The target is CD209 antigen-like protein E from the red abalone, Haliotis rufescens, possibly a single domain of it. Its binding site combines a helical face with neighboring loops and is engaged by a nanobody, whose variable loops are CDR1 to CDR3.

Target sequence: MPKGYHRMQVGQIVTYIKKHPKDRGWHDALRACQSEGASLVKMDSSKKQKLVDRKFPHFGRVYMWIGLNDVFQNDTFYWTDGERLTNIEAWIPGEPSLVAGGMDEDCVESRHGHKYMNDIPCHLLRSYLCEIDPLK

Starting nanobody: QVQLQESGGGLVQAGGSLRLSCAASAAIDDFYVNGWYRQAPGKERAAAAAAFGSRGTVAADSVKGRFTISRDNAKNTVYLQMNSLKPEDTAVYYCAAWDLANSDEDYWGQGTQVTVSS

The predicted pose of the binder on its target:
């Protein structure tokens, strides 16, 4: 297990999560996680989000990159493990933005302490969490 | 620069099976998304199946349960197993790859024809 990864148990599932100290663009964040055998965090349940918020407490409002993409099907989002995002109510109302002037707004952020997601330009600097699935 | 080459297309009777291959000129790692797309005559290109490294696969609703994507990283090859073929599966099939760690680059093959006769 690379240094700085914390074990977390979410129901029956065990995962390992690390907060990196440097903000990065989405692709650079994924590459940094990849260099450790990890990927961007899969924030696929409210229980997991609450445990992450408690483990990495933050009193301000912090946006973070999460591991969603729509490269396979335009405007259909998948986690980096191929599981489809099925909860439309997770978006901030009016998102995802399909018409913005920035054509690279298909990267997804979430805010510490709430469930809503937003698509934004991939080059913006955000904090991020790397995650290792111990099953490989 | 990654080059992709499809093979395995051809003529098959309805109900039959085919296996398409997509050979990549460079290594495929767990952060590539590999996809198969198809374009029927007079229609827009549509998604068929994708592999998200070794982490998971997905199939479009129209082919779910019939088409399966797989990867052989040792051979730098992605496969599409097509079972229970129907005449409406007739199309040119394209493989594609995206490096999620570098979204400025996507790669496409030239396509292979699949024709399903009744």

All structures and binding changes described here are computational predictions, not observations. Numbering is sequential along each chain, not an antibody scheme. Substitutions are always in the binder, and the starting nanobody is the first working design.

## Mutant 1

V58→A shortens a CDR2 residue lying against target F72 and Y78, and S103→R replaces a CDR3 contact with target H27. The pair is predicted to improve binding and becomes the working design. The pose shifts: A58 also reaches target G82, R103 has no steady partner, and binder D30 gains a salt bridge to target R31. The smaller alanine may let CDR2 settle closer.

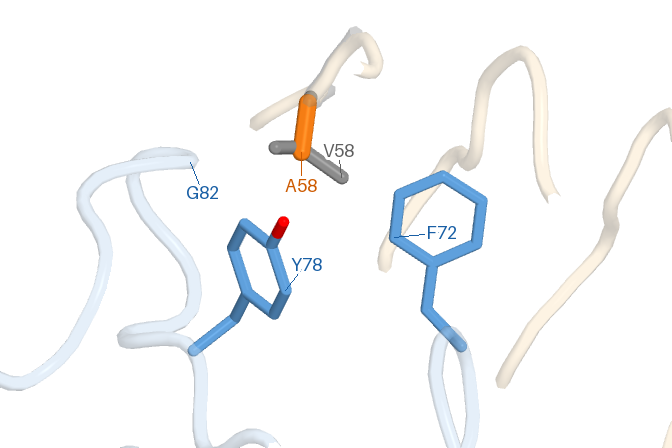
V58→A near target F72, Y78 and G82, with the old binder overlaid on the new pose (old side chain gray, new orange, target residues blue). Each close-up shows one of several predicted models, with close polar atoms joined by dashes; a bond that most other predictions lack is treated as absent in the text.

## Mutant 2

R55→N changes a residue touching target Q34 and G37, while A58→L enlarges the one against target F72, Y78 and G82. This is expected to hurt. In a shifted pose, N55 has no steady contact and L58 loses G82, so lost reach or added bulk could be responsible.

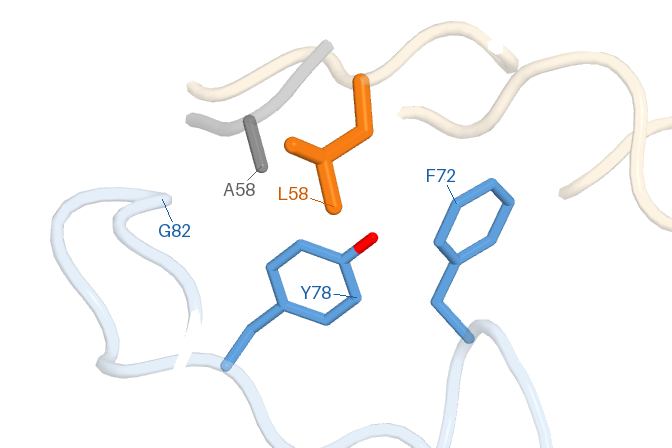
A58→L beside target F72, Y78 and G82.

## Mutant 3

D30→S removes the salt bridge to target R31, and G53→D replaces a glycine that grazes target L30 and Q34. The pair is predicted to be tolerated, without gain, and is not kept. D53 now pairs with R31 and hydrogen-bonds to target H27, so one acid apparently stands in for another.

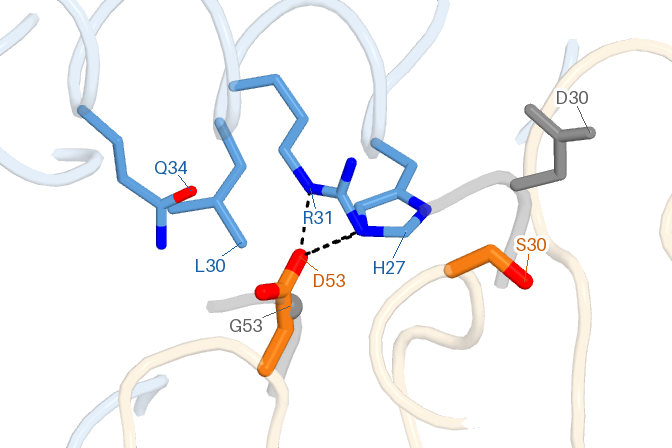
G53→D and D30→S with target H27, L30, R31 and Q34.

## Mutant 4

F52→Y adds a hydroxyl to a ring nestled among target N69, F72, Y78 and T80. T57→D alters a residue skimming target T80 to G82. The mutant is expected to be a much weaker binder, and no reliable pose emerges. The hydroxyl may not fit, or the acid may repel target D81.

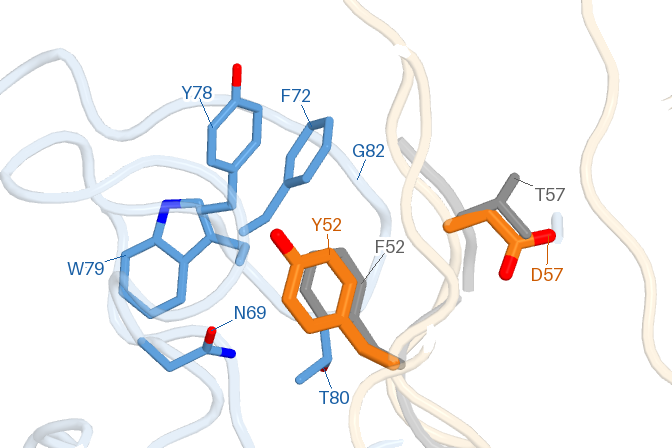
F52→Y and T57→D overlaid on the earlier pose, near target N69, F72, Y78 and T80.

## Mutant 5

Y32→H changes a CDR1 ring touching target W26, H27 and V71, and A58→R puts a long cation by target F72 and Y78. Together they are predicted to be severely damaging. The binder cannot be placed confidently, though crowding at 58 is plausible.

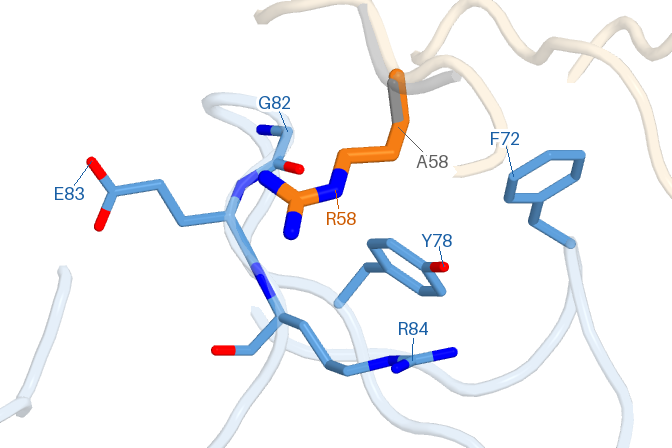
A58→R overlaid on the earlier pose, near target F72, Y78, G82 and R84.

## Mutant 6

A58→V restores valine beside target F72, Y78 and G82, and W98→Y shrinks a CDR3 ring resting on target V71. The combination is predicted to weaken binding. Y98 keeps V71, but V58 loses G82 and the pose moves, breaking binder D30's salt bridge. This partly reverses mutant 1, suggesting that size at 58 matters.

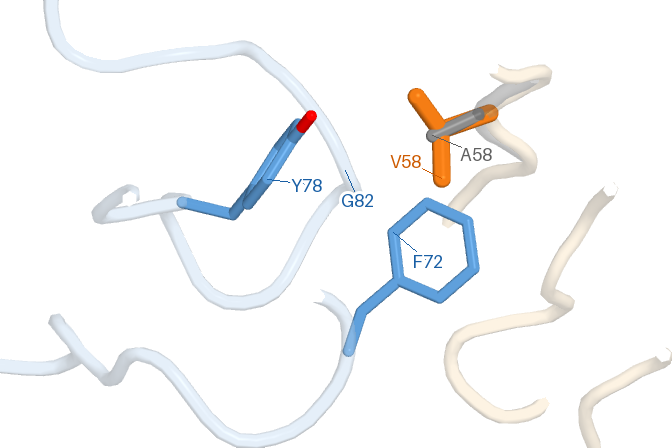
A58→V near target F72, Y78 and G82, with the old binder overlaid on the new pose.

## Mutant 7

A50→K replaces a methyl against target F72, and S54→L removes a hydroxyl from a residue hydrogen-bonded to target Q34. These substitutions are predicted to impair binding greatly, leaving the pose uncertain. A buried charge or a lost hydrogen bond could each explain it.

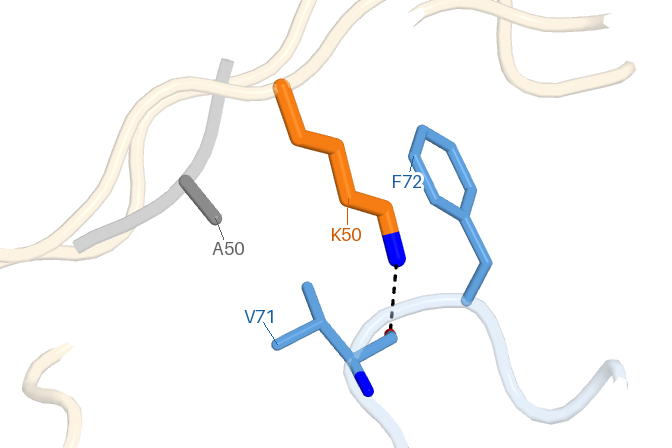
A50→K beside target V71 and F72.

## Mutant 8

T57→R changes the light contact with target T80 to G82, and A58→V again enlarges the residue on target F72 and Y78. A weaker binder is expected. No dependable pose is available, but the result fits a preference for alanine at 58.

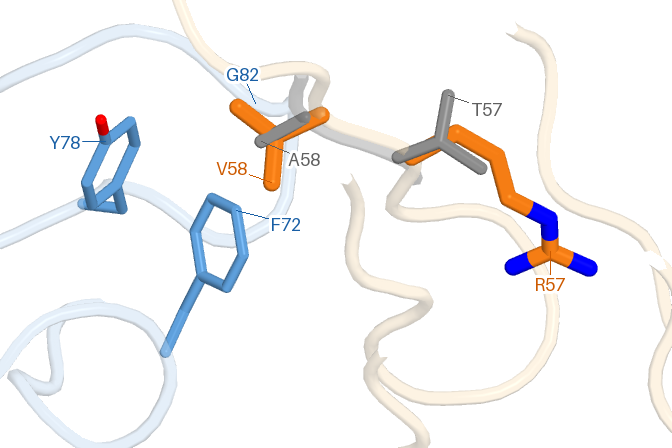
A58→V and T57→R overlaid on the earlier pose, near target F72, Y78 and G82.

## Mutant 9

Y32→W enlarges the ring by target W26, H27 and V71, while F52→V removes the one by target F72 and Y78. The pair is expected to hurt badly. Its pose is unresolved, but valine probably cannot fill the space that phenylalanine occupies.

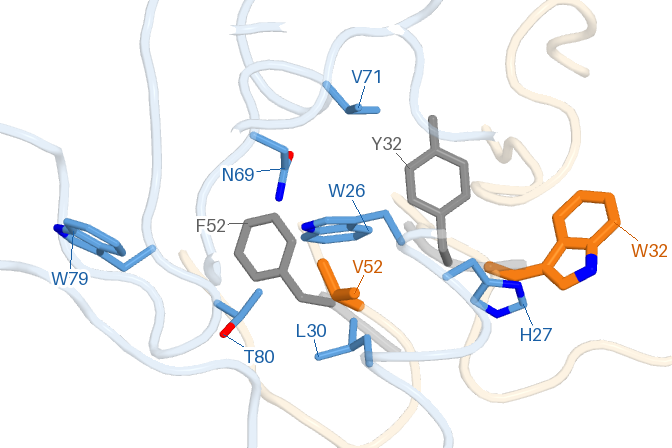
F52→V and Y32→W overlaid on the earlier pose, near target W26, H27, N69, V71 and T80.

## Mutant 10

Y32→L and W98→Y alter two aromatics that touch target V71, the first also meeting target W26 and H27. Predicted binding is essentially unchanged, and the working design stays. L32 lies against target H27 and L30, and Y98 retains V71. This apparent tolerance points to A58→V as the liability in mutant 6.

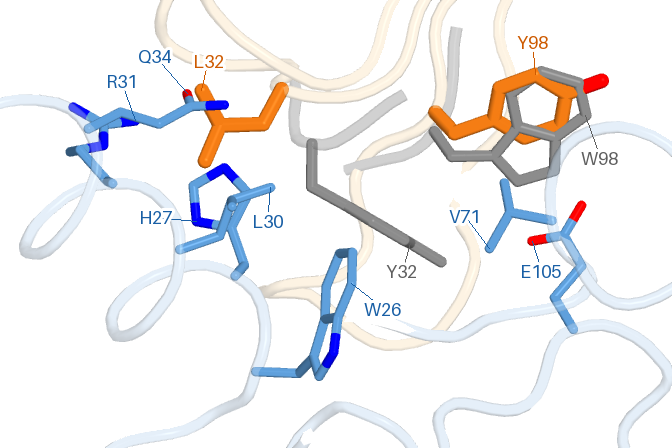
Y32→L and W98→Y with target W26, H27, L30 and V71.

## Mutant 11

G53→V adds bulk near target L30 and Q34, and S54→N lengthens the serine bonded to Q34. They are predicted to be damaging. V53 touches Q34, while N54 bonds instead to target T80 and D81 as the pose shifts. These new bonds seemingly do not repay the lost ones to target Q34 and R31.

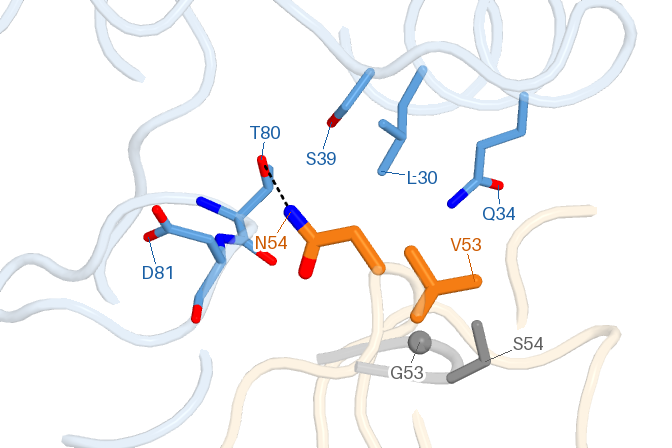
S54→N and G53→V near target Q34, T80 and D81, with the old binder overlaid on the new pose.

## Mutant 12

V33→L extends a CDR1 contact with target V71, and A101→N changes a CDR3 residue lacking a steady partner. This mutant is expected to be a stronger binder and becomes the working design. L33 keeps V71, N101 meets target H27 and hydrogen-bonds to target D28, and binder L100 gains target W26 and V71. Either the added polar contact or closer packing may contribute.

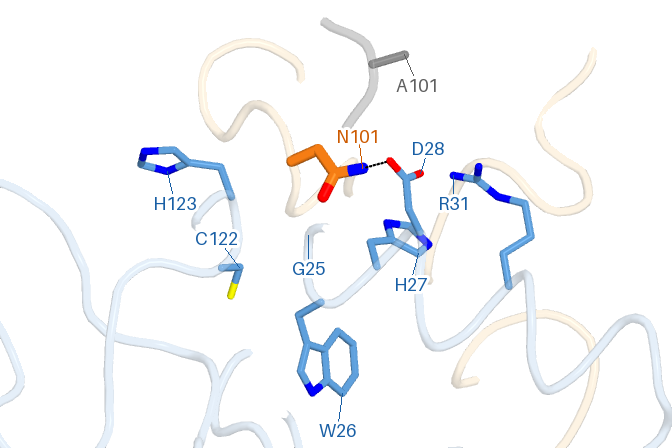
A101→N near target W26, H27 and D28, with the old binder overlaid on the new pose.

## Mutant 13

R55→D reverses a charge beside target Q34 and G37, and G56→Y places a ring where glycine brushes target T80 and D81. The substitutions are predicted to weaken binding sharply, and no convincing pose is found. Repulsion from D81 or loss of glycine's flexibility may be involved.

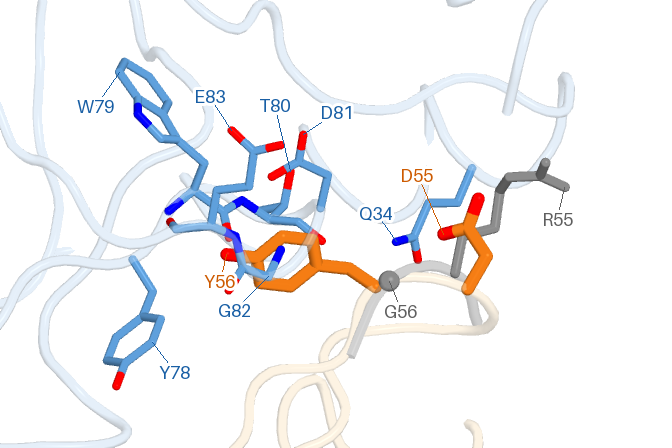
R55→D and G56→Y overlaid on the earlier pose, near target Q34, T80 and D81.

## Mutant 14

Y32→W enlarges a residue that now only grazes target H27, and L100→T shortens one touching target W26, V71 and C122. The pair is predicted to be advantageous and is carried forward. W32 has no steady contact, T100 keeps only C122, and binder N101 loses its bond to target D28, so the contacts do not explain the gain. Tryptophan's acceptance here does suggest that F52→V drove the loss in mutant 9.

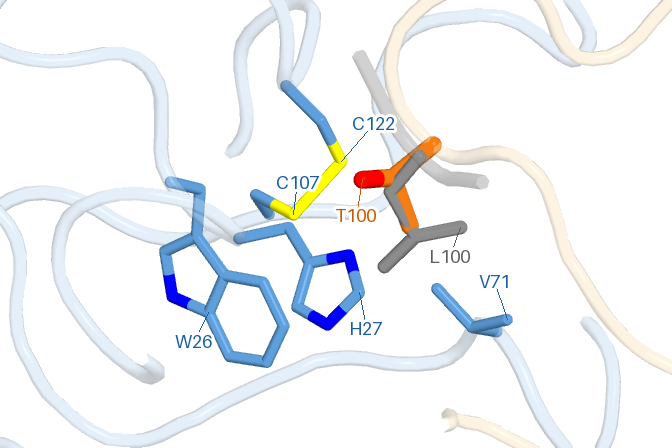
L100→T with target W26, V71 and C122.

## Mutant 15

S54→H replaces the serine bonded to target Q34, and W98→F trims the ring on target V71 and F72. A much weaker binder is expected. H54 touches Q34 without hydrogen bonds, F98 loses F72, and binder F52 loses target Y78 and G82. As in mutants 7 and 11, a larger residue at 54 may unseat CDR2.

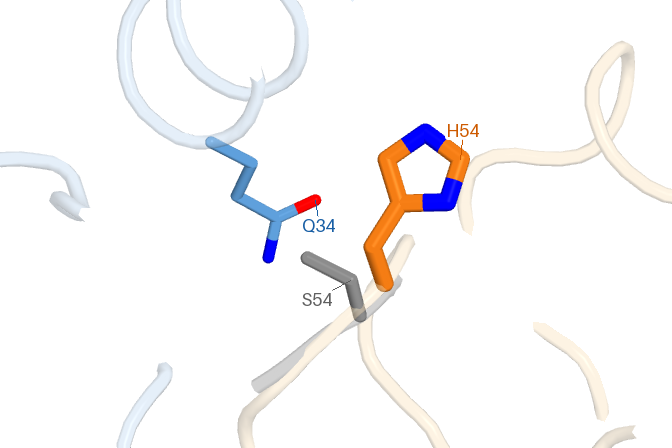
S54→H beside target Q34.

## Mutant 16

W98→Y changes the ring on target V71 and F72, and T100→L restores leucine at the contact with target C122. This is predicted to impair binding. Y98 trades F72 for target M103, and L100 moves to target H27 and R31. Since Y98 was tolerated in mutant 10, leucine is the likelier cause, although the background differs.

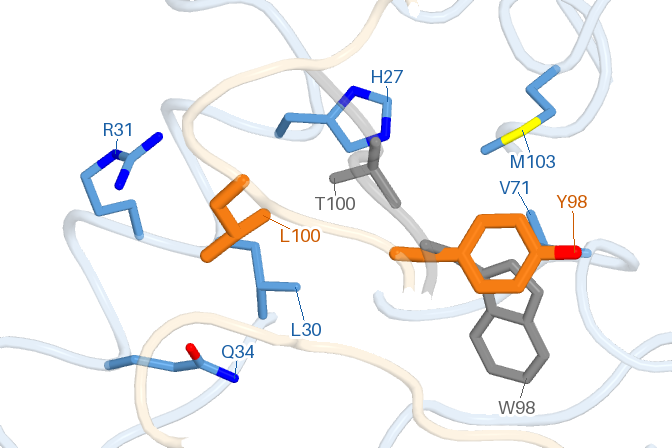
T100→L and W98→Y near target H27, R31, V71 and M103, with the old binder overlaid on the new pose.

## What the predictions favor

The best design is mutant 14, carrying Y32→W, V33→L, V58→A, L100→T, A101→N and S103→R. It is expected to be a much stronger binder than the start, with moderate confidence in the modelled interface.

Final sequence: QVQLQESGGGLVQAGGSLRLSCAASAAIDDFWLNGWYRQAPGKERAAAAAAFGSRGTAAADSVKGRFTISRDNAKNTVYLQMNSLKPEDTAVYYCAAWDTNNRDEDYWGQGTQVTVSS

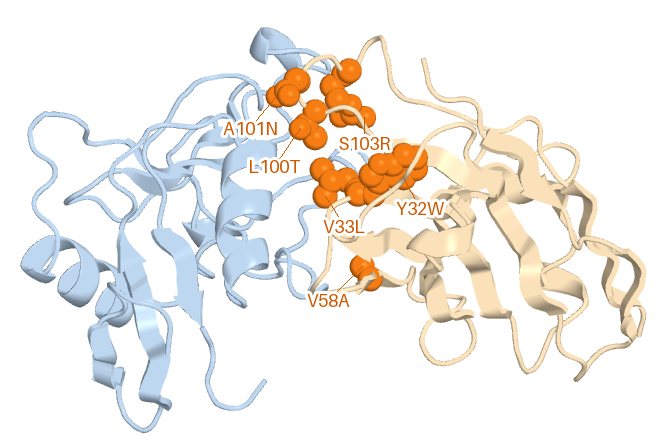
The final complex, with the target pale blue, the binder pale orange and side chains differing from the start as orange spheres.

Because substitutions came in pairs, individual preferences remain inferences. The predictions favor enclosing target F72 and Y78 with binder Y37, A47, A50, F52, A58 and W98: phenylalanine at 52, small side chains at 50 and 58, and a large aromatic at 98, which also covers target V71.

On the helical face, binder F31 and L33 provide nonpolar packing, and a small hydroxyl at 54 bonds to target Q34. At the edges, binder R55 meets target G37, the compact T100 meets target C122, and binder D61 and R103 form salt bridges with target R84 and D106, respectively.

Position 32 appears permissive. The changes to avoid are mostly in CDR2: bulk at 54, 56 or 58, charge at 50 or 57, and replacement of F52 or R55.